Designing a minibinder for a surface-adhesin protein E-like domain

The target is a surface-adhesin protein E-like domain-containing protein from a Nitrospirota bacterium.

Target sequence: MTRFILLTLCVLLMTSDACAKWTQSGENEGGILTHYVDRGTIRRTGHLTKMWALQNFAAAQASANNGKPFRSKKVRFEFDCRDEKHRLLASFWYAGLMGRGDIVDSGTTPGTWAPIIPDSVQETWWGIACKKK

Starting binder: MSKEELLYSLRVVALEYLDEFLEIKDKVSDKGEQKEKIKDLRKELKKEFSELLEKSGSKENFEASKDNVLQLLKDFEAPDEMVEIAKEVFEDLL

Structure prediction before any mutation:
Amino acid sequence: MTRFILLTLCVLLMTSDACAKWTQSGENEGGILTHYVDRGTIRRTGHLTKMWALQNFAAAQASANNGKPFRSKKVRFEFDCRDEKHRLLASFWYAGLMGRGDIVDSGTTPGTWAPIIPDSVQETWWGIACKKK
Amino acid sequence: MSKEELLYSLRVVALEYLDEFLEIKDKVSDKGEQKEKIKDLRKELKKEFSELLEKSGSKENFEASKDNVLQLLKDFEAPDEMVEIAKEVFEDLL
Repeated sequence: MTRFILLTLCVLLMTSDACAKWTQSGENEGGILTHYVDRGTIRRTGHLTKMWALQNFAAAQASANNGKPFRSKKVRFEFDCRDEKHRLLASFWYAGLMGRGDIVDSGTTPGTWAPIIPDSVQETWWGIACKKK
Repeated sequence: MSKEELLYSLRVVALEYLDEFLEIKDKVSDKGEQKEKIKDLRKELKKEFSELLEKSGSKENFEASKDNVLQLLKDFEAPDEMVEIAKEVFEDLL
């Protein structure tokens, strides 16, 4: 029953580019956080590159802003491929996994540039976004 | 779909289409081809906004989102042409 519902939803959404594009880019120990990228959204301009990425949470999280539960977070990052920095451009928090369900919160004030932290999710995403493919 | 959920959905779509618009402007050197790709982008944006309007069931909430979404694009330094495209799409659906 659950598999049938998920297949039906995916088929209904396959008329948009968003349905088919998420590929796993890793997870933390124990799968508490699994993360994904949409390589079709990589946009390069000189040494700067932008990408949409997504984080799935095994357990529901609460928005710091409004307390509403969410299970995934879609993020838009900009990466500096020369100086190994990143900044967050936008975040959207989804009630369901994989960017599904209602969006319960958003943040669209671009962040300041910060260095890539070794062994972070952002280092993995930087490597993907800056790899020229 | 609540008013807030509609607004957030419209905002994410607007930013995704801004990225596509900028890619077309940057990578498509032929002006005729660029014009055709932007025309296609406008059509696709209208389709996405129309689907959100239908899902929401509320033209009132859709209309109330317009200025917020346009200001988002301006805050992200969208070219005037992209802001106008989004404005026209809102107006076409209202």

All structures and outcomes here are computed predictions, untested by experiment.

What does Y8→E, in the binder's first helix, do to the starting design? Predicted affinity falls, and the start remains the running best. The tyrosine lies against target residues I103, V104, D105 and S106, whereas the glutamate variant cannot be placed reliably on the target. A broad aromatic ring probably covers this mostly strand surface better than a small acid, which may also be repelled by D105.

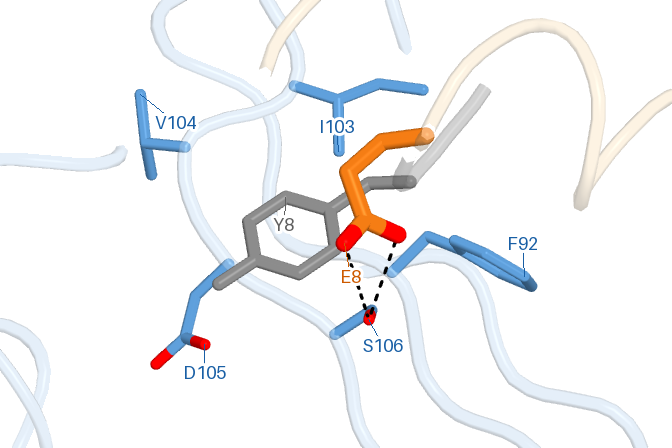
Y8→E near target F92 and I103 to S106, with the old side chain gray, the new one orange and target residues blue. These views use one predicted model apiece and draw its polar contacts as dashes; some don't hold up in repeat predictions, and the text doesn't count them.

How does F76→I, in the binder's third helix, fare? Computed binding goes down, so the replacement is dropped. The phenylalanine rests on target L89, T108 and P110, and with isoleucine no dependable binding arrangement emerges. Both side chains are nonpolar, which suggests that hydrophobicity alone does not satisfy this site.

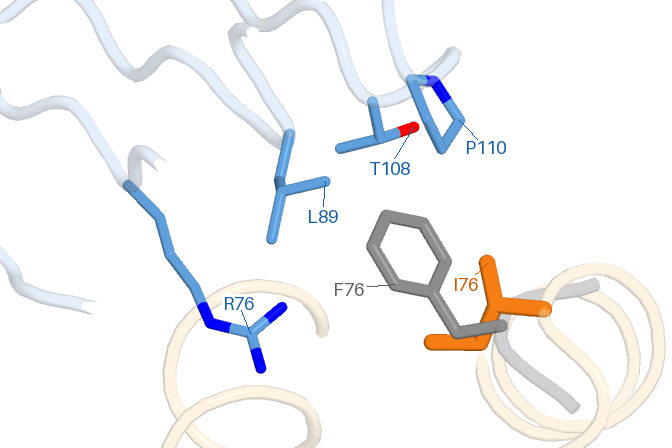
F76→I, with the variant laid onto the earlier pose, beside target R76, L89, T108 and P110.

What follows from E5→N, early in the binder's first helix? Predicted affinity rises, and this variant becomes the running best. The glutamate presses against target D102, bringing like charges together. Asparagine still touches D102 but hydrogen-bonds to it and to the backbone of target I103, as the binder shifts position. The gain plausibly comes from exchanging repulsion for a neutral amide that can donate hydrogen bonds.

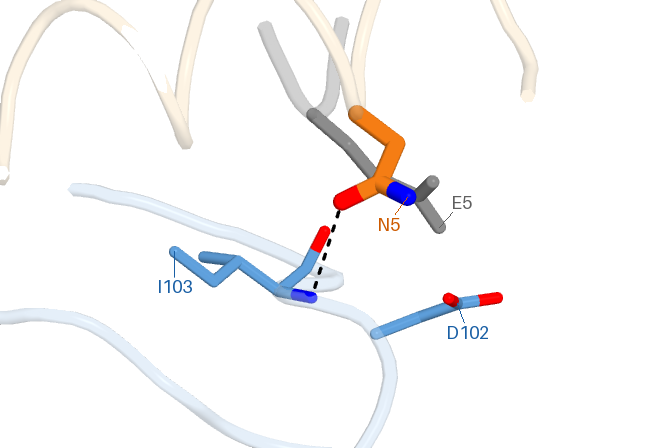
E5→N beside target D102 and I103.

Does reversing a charge in the binder's first helix with E20→K matter? Computed binding stays about level, and glutamate is retained. Although E20 forms a salt bridge with target R43 in the starting design, it has no consistent partner in the running best, and lysine finds none either.

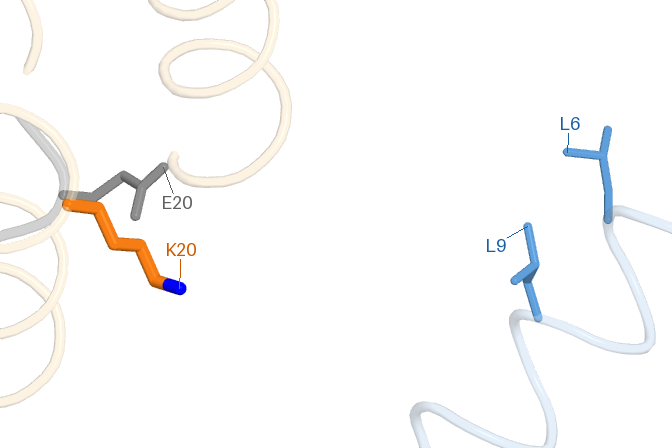
E20→K, shown with target L6 and L9.

What happens when L72→V shortens a side chain in the binder's third helix? Predicted affinity rises sharply, and V72 joins N5 in the running best. Leucine and valine both lean on target T108, so that contact alone does not explain the gain. The binder does move, however: its R11 switches a hydrogen bond from target T108 to S106, and its F76 gains contact with target P110. The smaller side chain may let the helices settle better against the target.

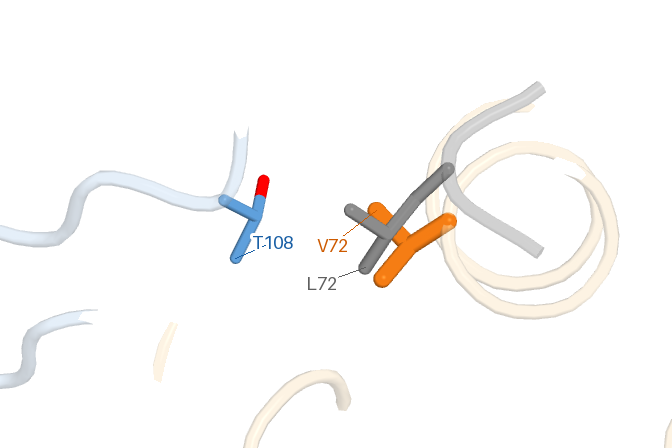
L72→V beside target T108.

How about E44→I, in the binder's second helix? There is little change in computed binding, and the running best stands. The glutamate has no lasting contact with the target, and isoleucine only grazes target V11. The pose shifts and binder L15 loses contact with target W52, with no clear net effect.

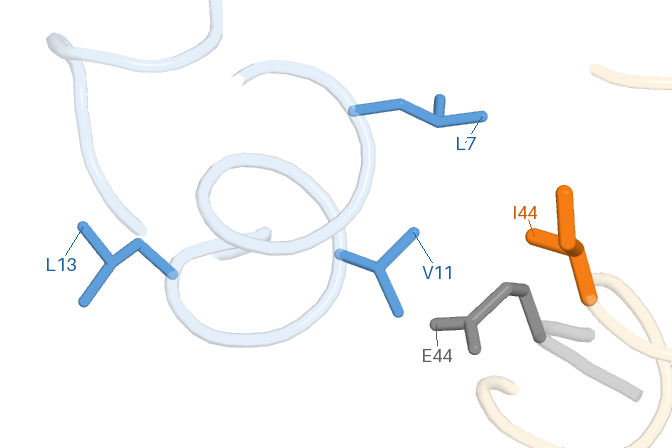
E44→I, shown with target L7, V11 and L13.

What comes of F76→N, which exchanges a ring for an amide in the binder's third helix? Computed binding goes up, and N76 is carried forward with N5 and V72. Asparagine gives up the ring's packing against target L89 and T108 but stays against P110, and it hydrogen-bonds to the target's R76 and the backbone of T108. As the binder repositions, its R11 gains packing against target T108 and its V12 against target W52. Polar partners that neither phenylalanine nor isoleucine can hydrogen-bond through their side chains may explain the preference.

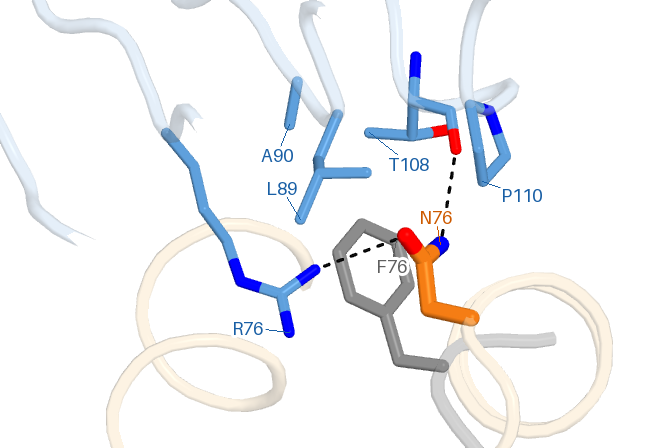
F76→N among target R76, L89, A90, T108 and P110.

What is the effect of R11→K, in the binder's first helix? Predicted affinity holds roughly steady, so arginine stays. Lysine preserves the packing against target F92 and the hydrogen bond to S106, while losing contact with T108. That contact appears to be dispensable.

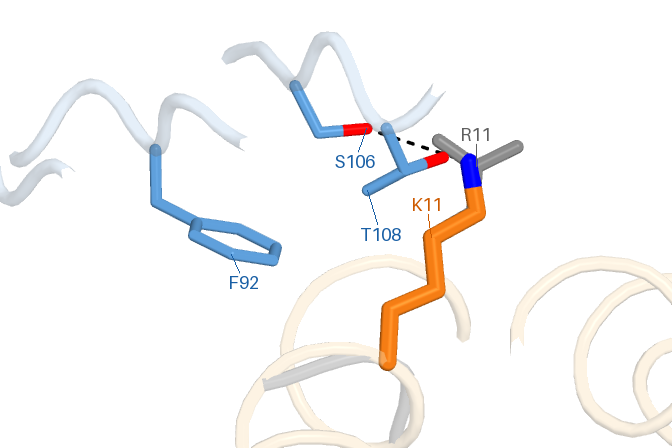
R11→K, with the old binder laid onto the new pose, near target F92, S106 and T108.

How does E20→K behave now that the binder also carries V72 and N76? Again computed binding hardly moves, and the replacement is set aside. This time E20 does have a salt bridge with target R43, which lysine loses. Binder D26 pairs with R43 instead, possibly making up the difference.

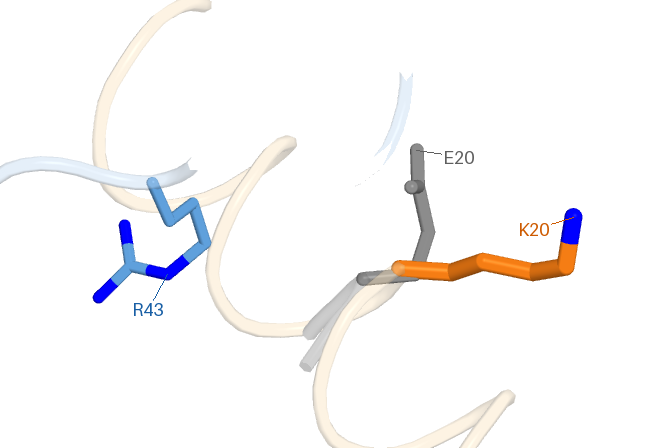
E20→K beside target R43.

What does lengthening an acid with D26→E, late in the binder's first helix, do? It leaves predicted affinity about the same, and aspartate remains. D26 just brushes target R44, while the longer glutamate reaches target T45, resting against it and forming a hydrogen bond. A new polar contact at the rim may do little more than replace contacts with water.

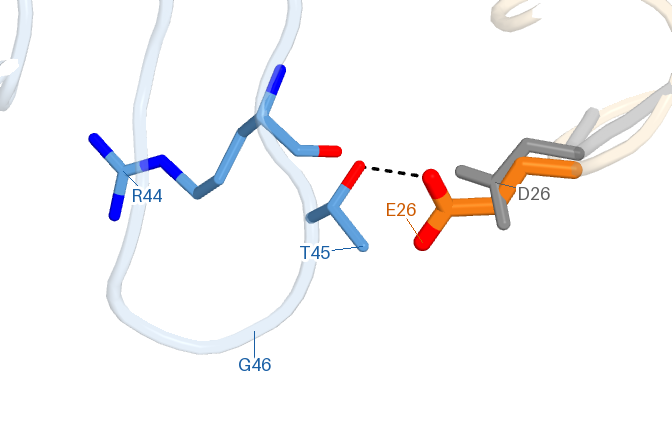
D26→E near target R44, T45 and G46.

And shortening a nearby binder acid with E23→D? Computed binding is essentially unchanged, as is the running best. Glutamate lies along target R43 and forms a salt bridge with it, whereas aspartate scarcely reaches it. This pairing seems to contribute little, perhaps because other binder acids lie close by.

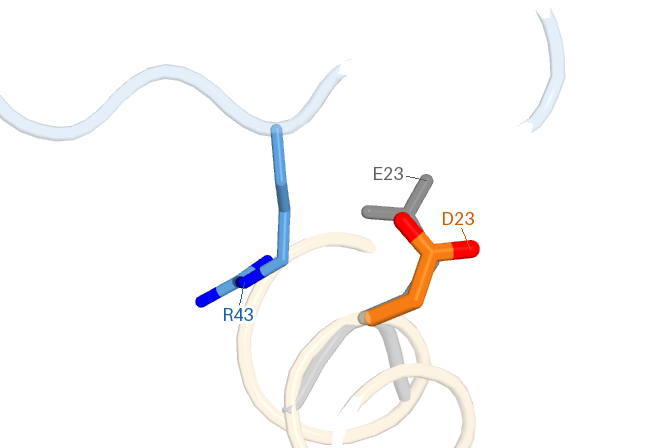
E23→D, with the old binder laid onto the new pose, beside target R43.

What if E20→A trims that first-helix binder side chain to a methyl group? Predicted affinity neither clearly rises nor falls, and E20 is kept. The salt bridge to target R43 disappears and, as with lysine, binder D26 forms one in its place. The acids along this stretch appear able to cover for one another.

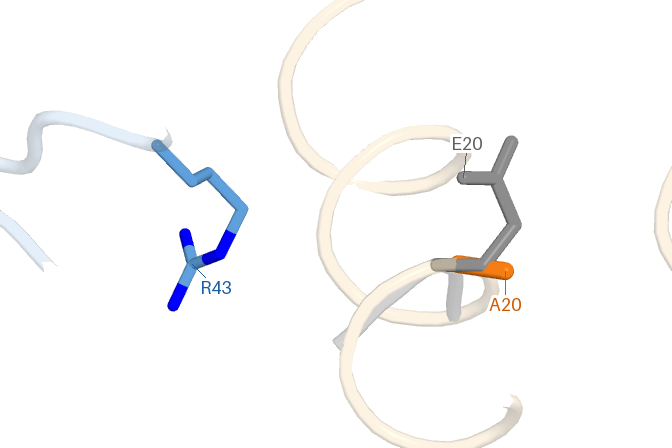
E20→A beside target R43.

How does the binder respond to V12→A, also in its first helix? Predicted affinity falls, so valine stays. V12 touches both W52 and F92 of the target, but alanine reaches only F92. Valine's branched side chain probably fills space between the aromatic rings that a lone methyl group leaves open.

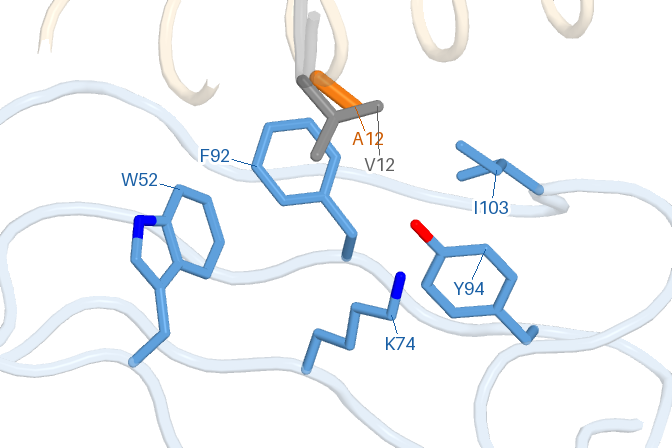
V12→A among target W52, K74, F92, Y94 and I103.

What results when R11→L makes the neighboring binder position nonpolar? Computed binding remains much as it was, and the replacement is not adopted. Leucine keeps arginine's contact with target F92 but loses both the T108 packing and the hydrogen bond to S106. Binder V12 also parts from target W52, so losing that contact may not fully explain the previous trial. Arginine, lysine and leucine all lay aliphatic carbons against F92, which may be why they perform alike.

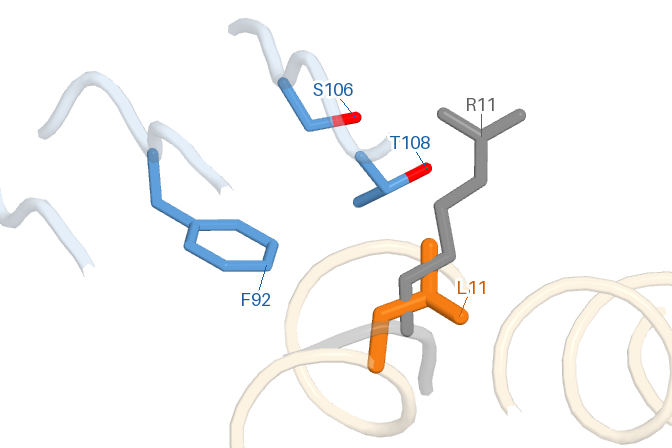
R11→L near target F92, S106 and T108.

What does D19→E, which adds a methylene group in the binder's first helix, bring? Computed binding goes down steeply, and the running best keeps aspartate. D19 hydrogen-bonds to target W52 and forms a salt bridge with target R76. Glutamate retains the bridge but loses the bond to W52, and its backbone bonds to target R43. The binder shifts, with its V12 and E16 coming away from W52 and its N76 from target P110. The shorter acid seems to hold a spacing on which the surrounding contacts depend.

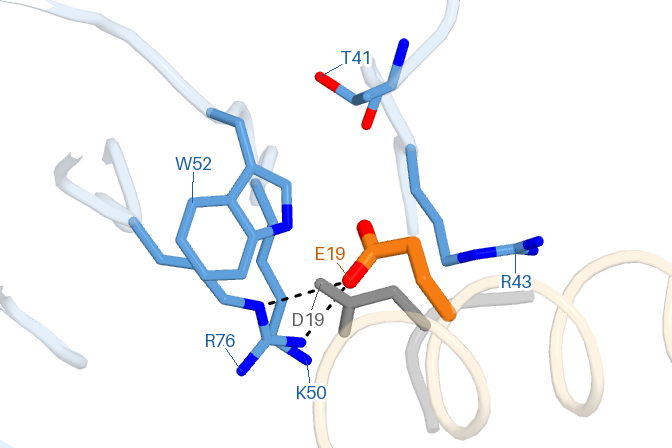
D19→E among target T41, R43, K50, W52 and R76.

How does E16→D, a turn earlier on the same binder helix, turn out? Predicted affinity falls, and glutamate is retained. E16 lies against target W52 while pairing with K74. Aspartate keeps that salt bridge and hydrogen-bonds to target S16, but it loses the W52 packing and sits near the like charge of target D17. Binder N76 also loses contact with target P110. Lost packing and added repulsion probably outweigh the new bond.

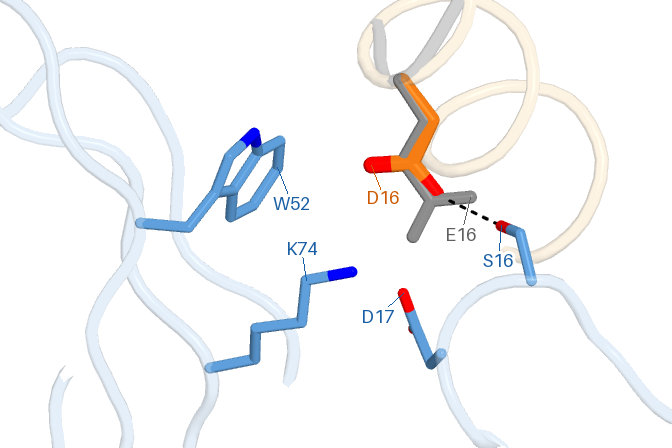
E16→D, with the old binder laid onto the new pose, near target S16, D17, W52 and K74.

What does the same shortening do farther along the binder helix, as E20→D? Computed binding shows no real change, so E20 stays. Either acid forms a salt bridge with target R43, consistent with this position's tolerance of alanine and lysine.

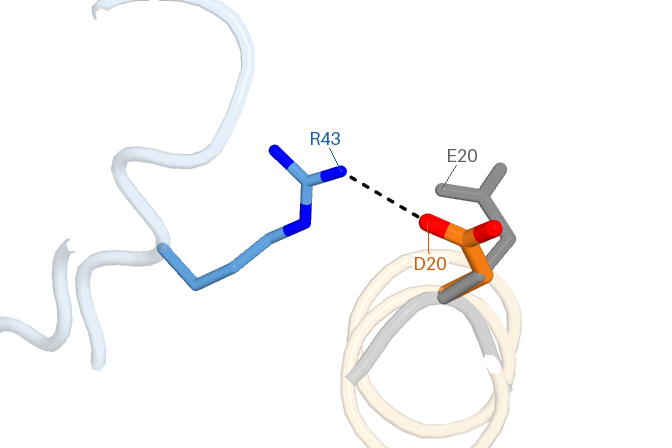
E20→D beside target R43.

The best design overall carries E5→N/L72→V/F76→N. Its predicted affinity is far above that of the start, and its interface is modelled with confidence.

Final binder: MSKENLLYSLRVVALEYLDEFLEIKDKVSDKGEQKEKIKDLRKELKKEFSELLEKSGSKENFEASKDNVLQVLKDNEAPDEMVEIAKEVFEDLL

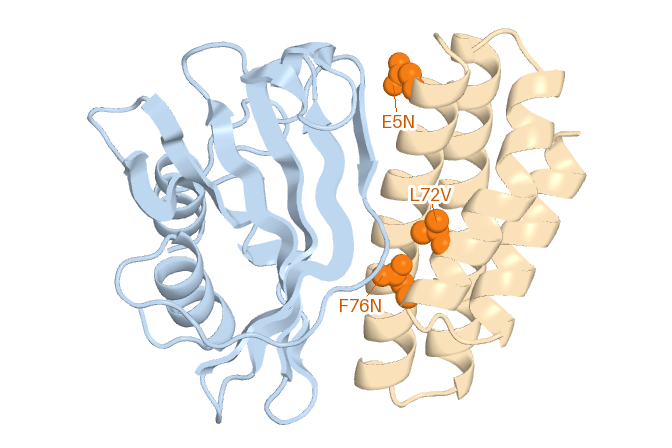
The whole final complex, with the target pale blue, the binder pale orange and the side chains that differ from the start as orange spheres.

The predictions favor a binder whose first helix covers the target's strands with nonpolar side chains: aromatic Y8 along target I103 to S106, and V12 against target W52 and F92, which binder L15 also touches, though no trial varies it. Beside these, they favor acids of particular lengths, with glutamate at binder position 16 for target W52 and K74 and, above all, aspartate at 19 for target W52 and R76. Neutral asparagine is preferred at binder position 5, facing target D102, and at 76, facing target R76 and the T108 backbone, along with compact valine at 72.

Binder positions 11, 20, 23, 26 and 44 tolerate the replacements tried. The predictions argue against glutamate at 5 or 8, alanine at 12, leucine at 72 and phenylalanine or isoleucine at 76, and against treating aspartate and glutamate as interchangeable at 16 and 19.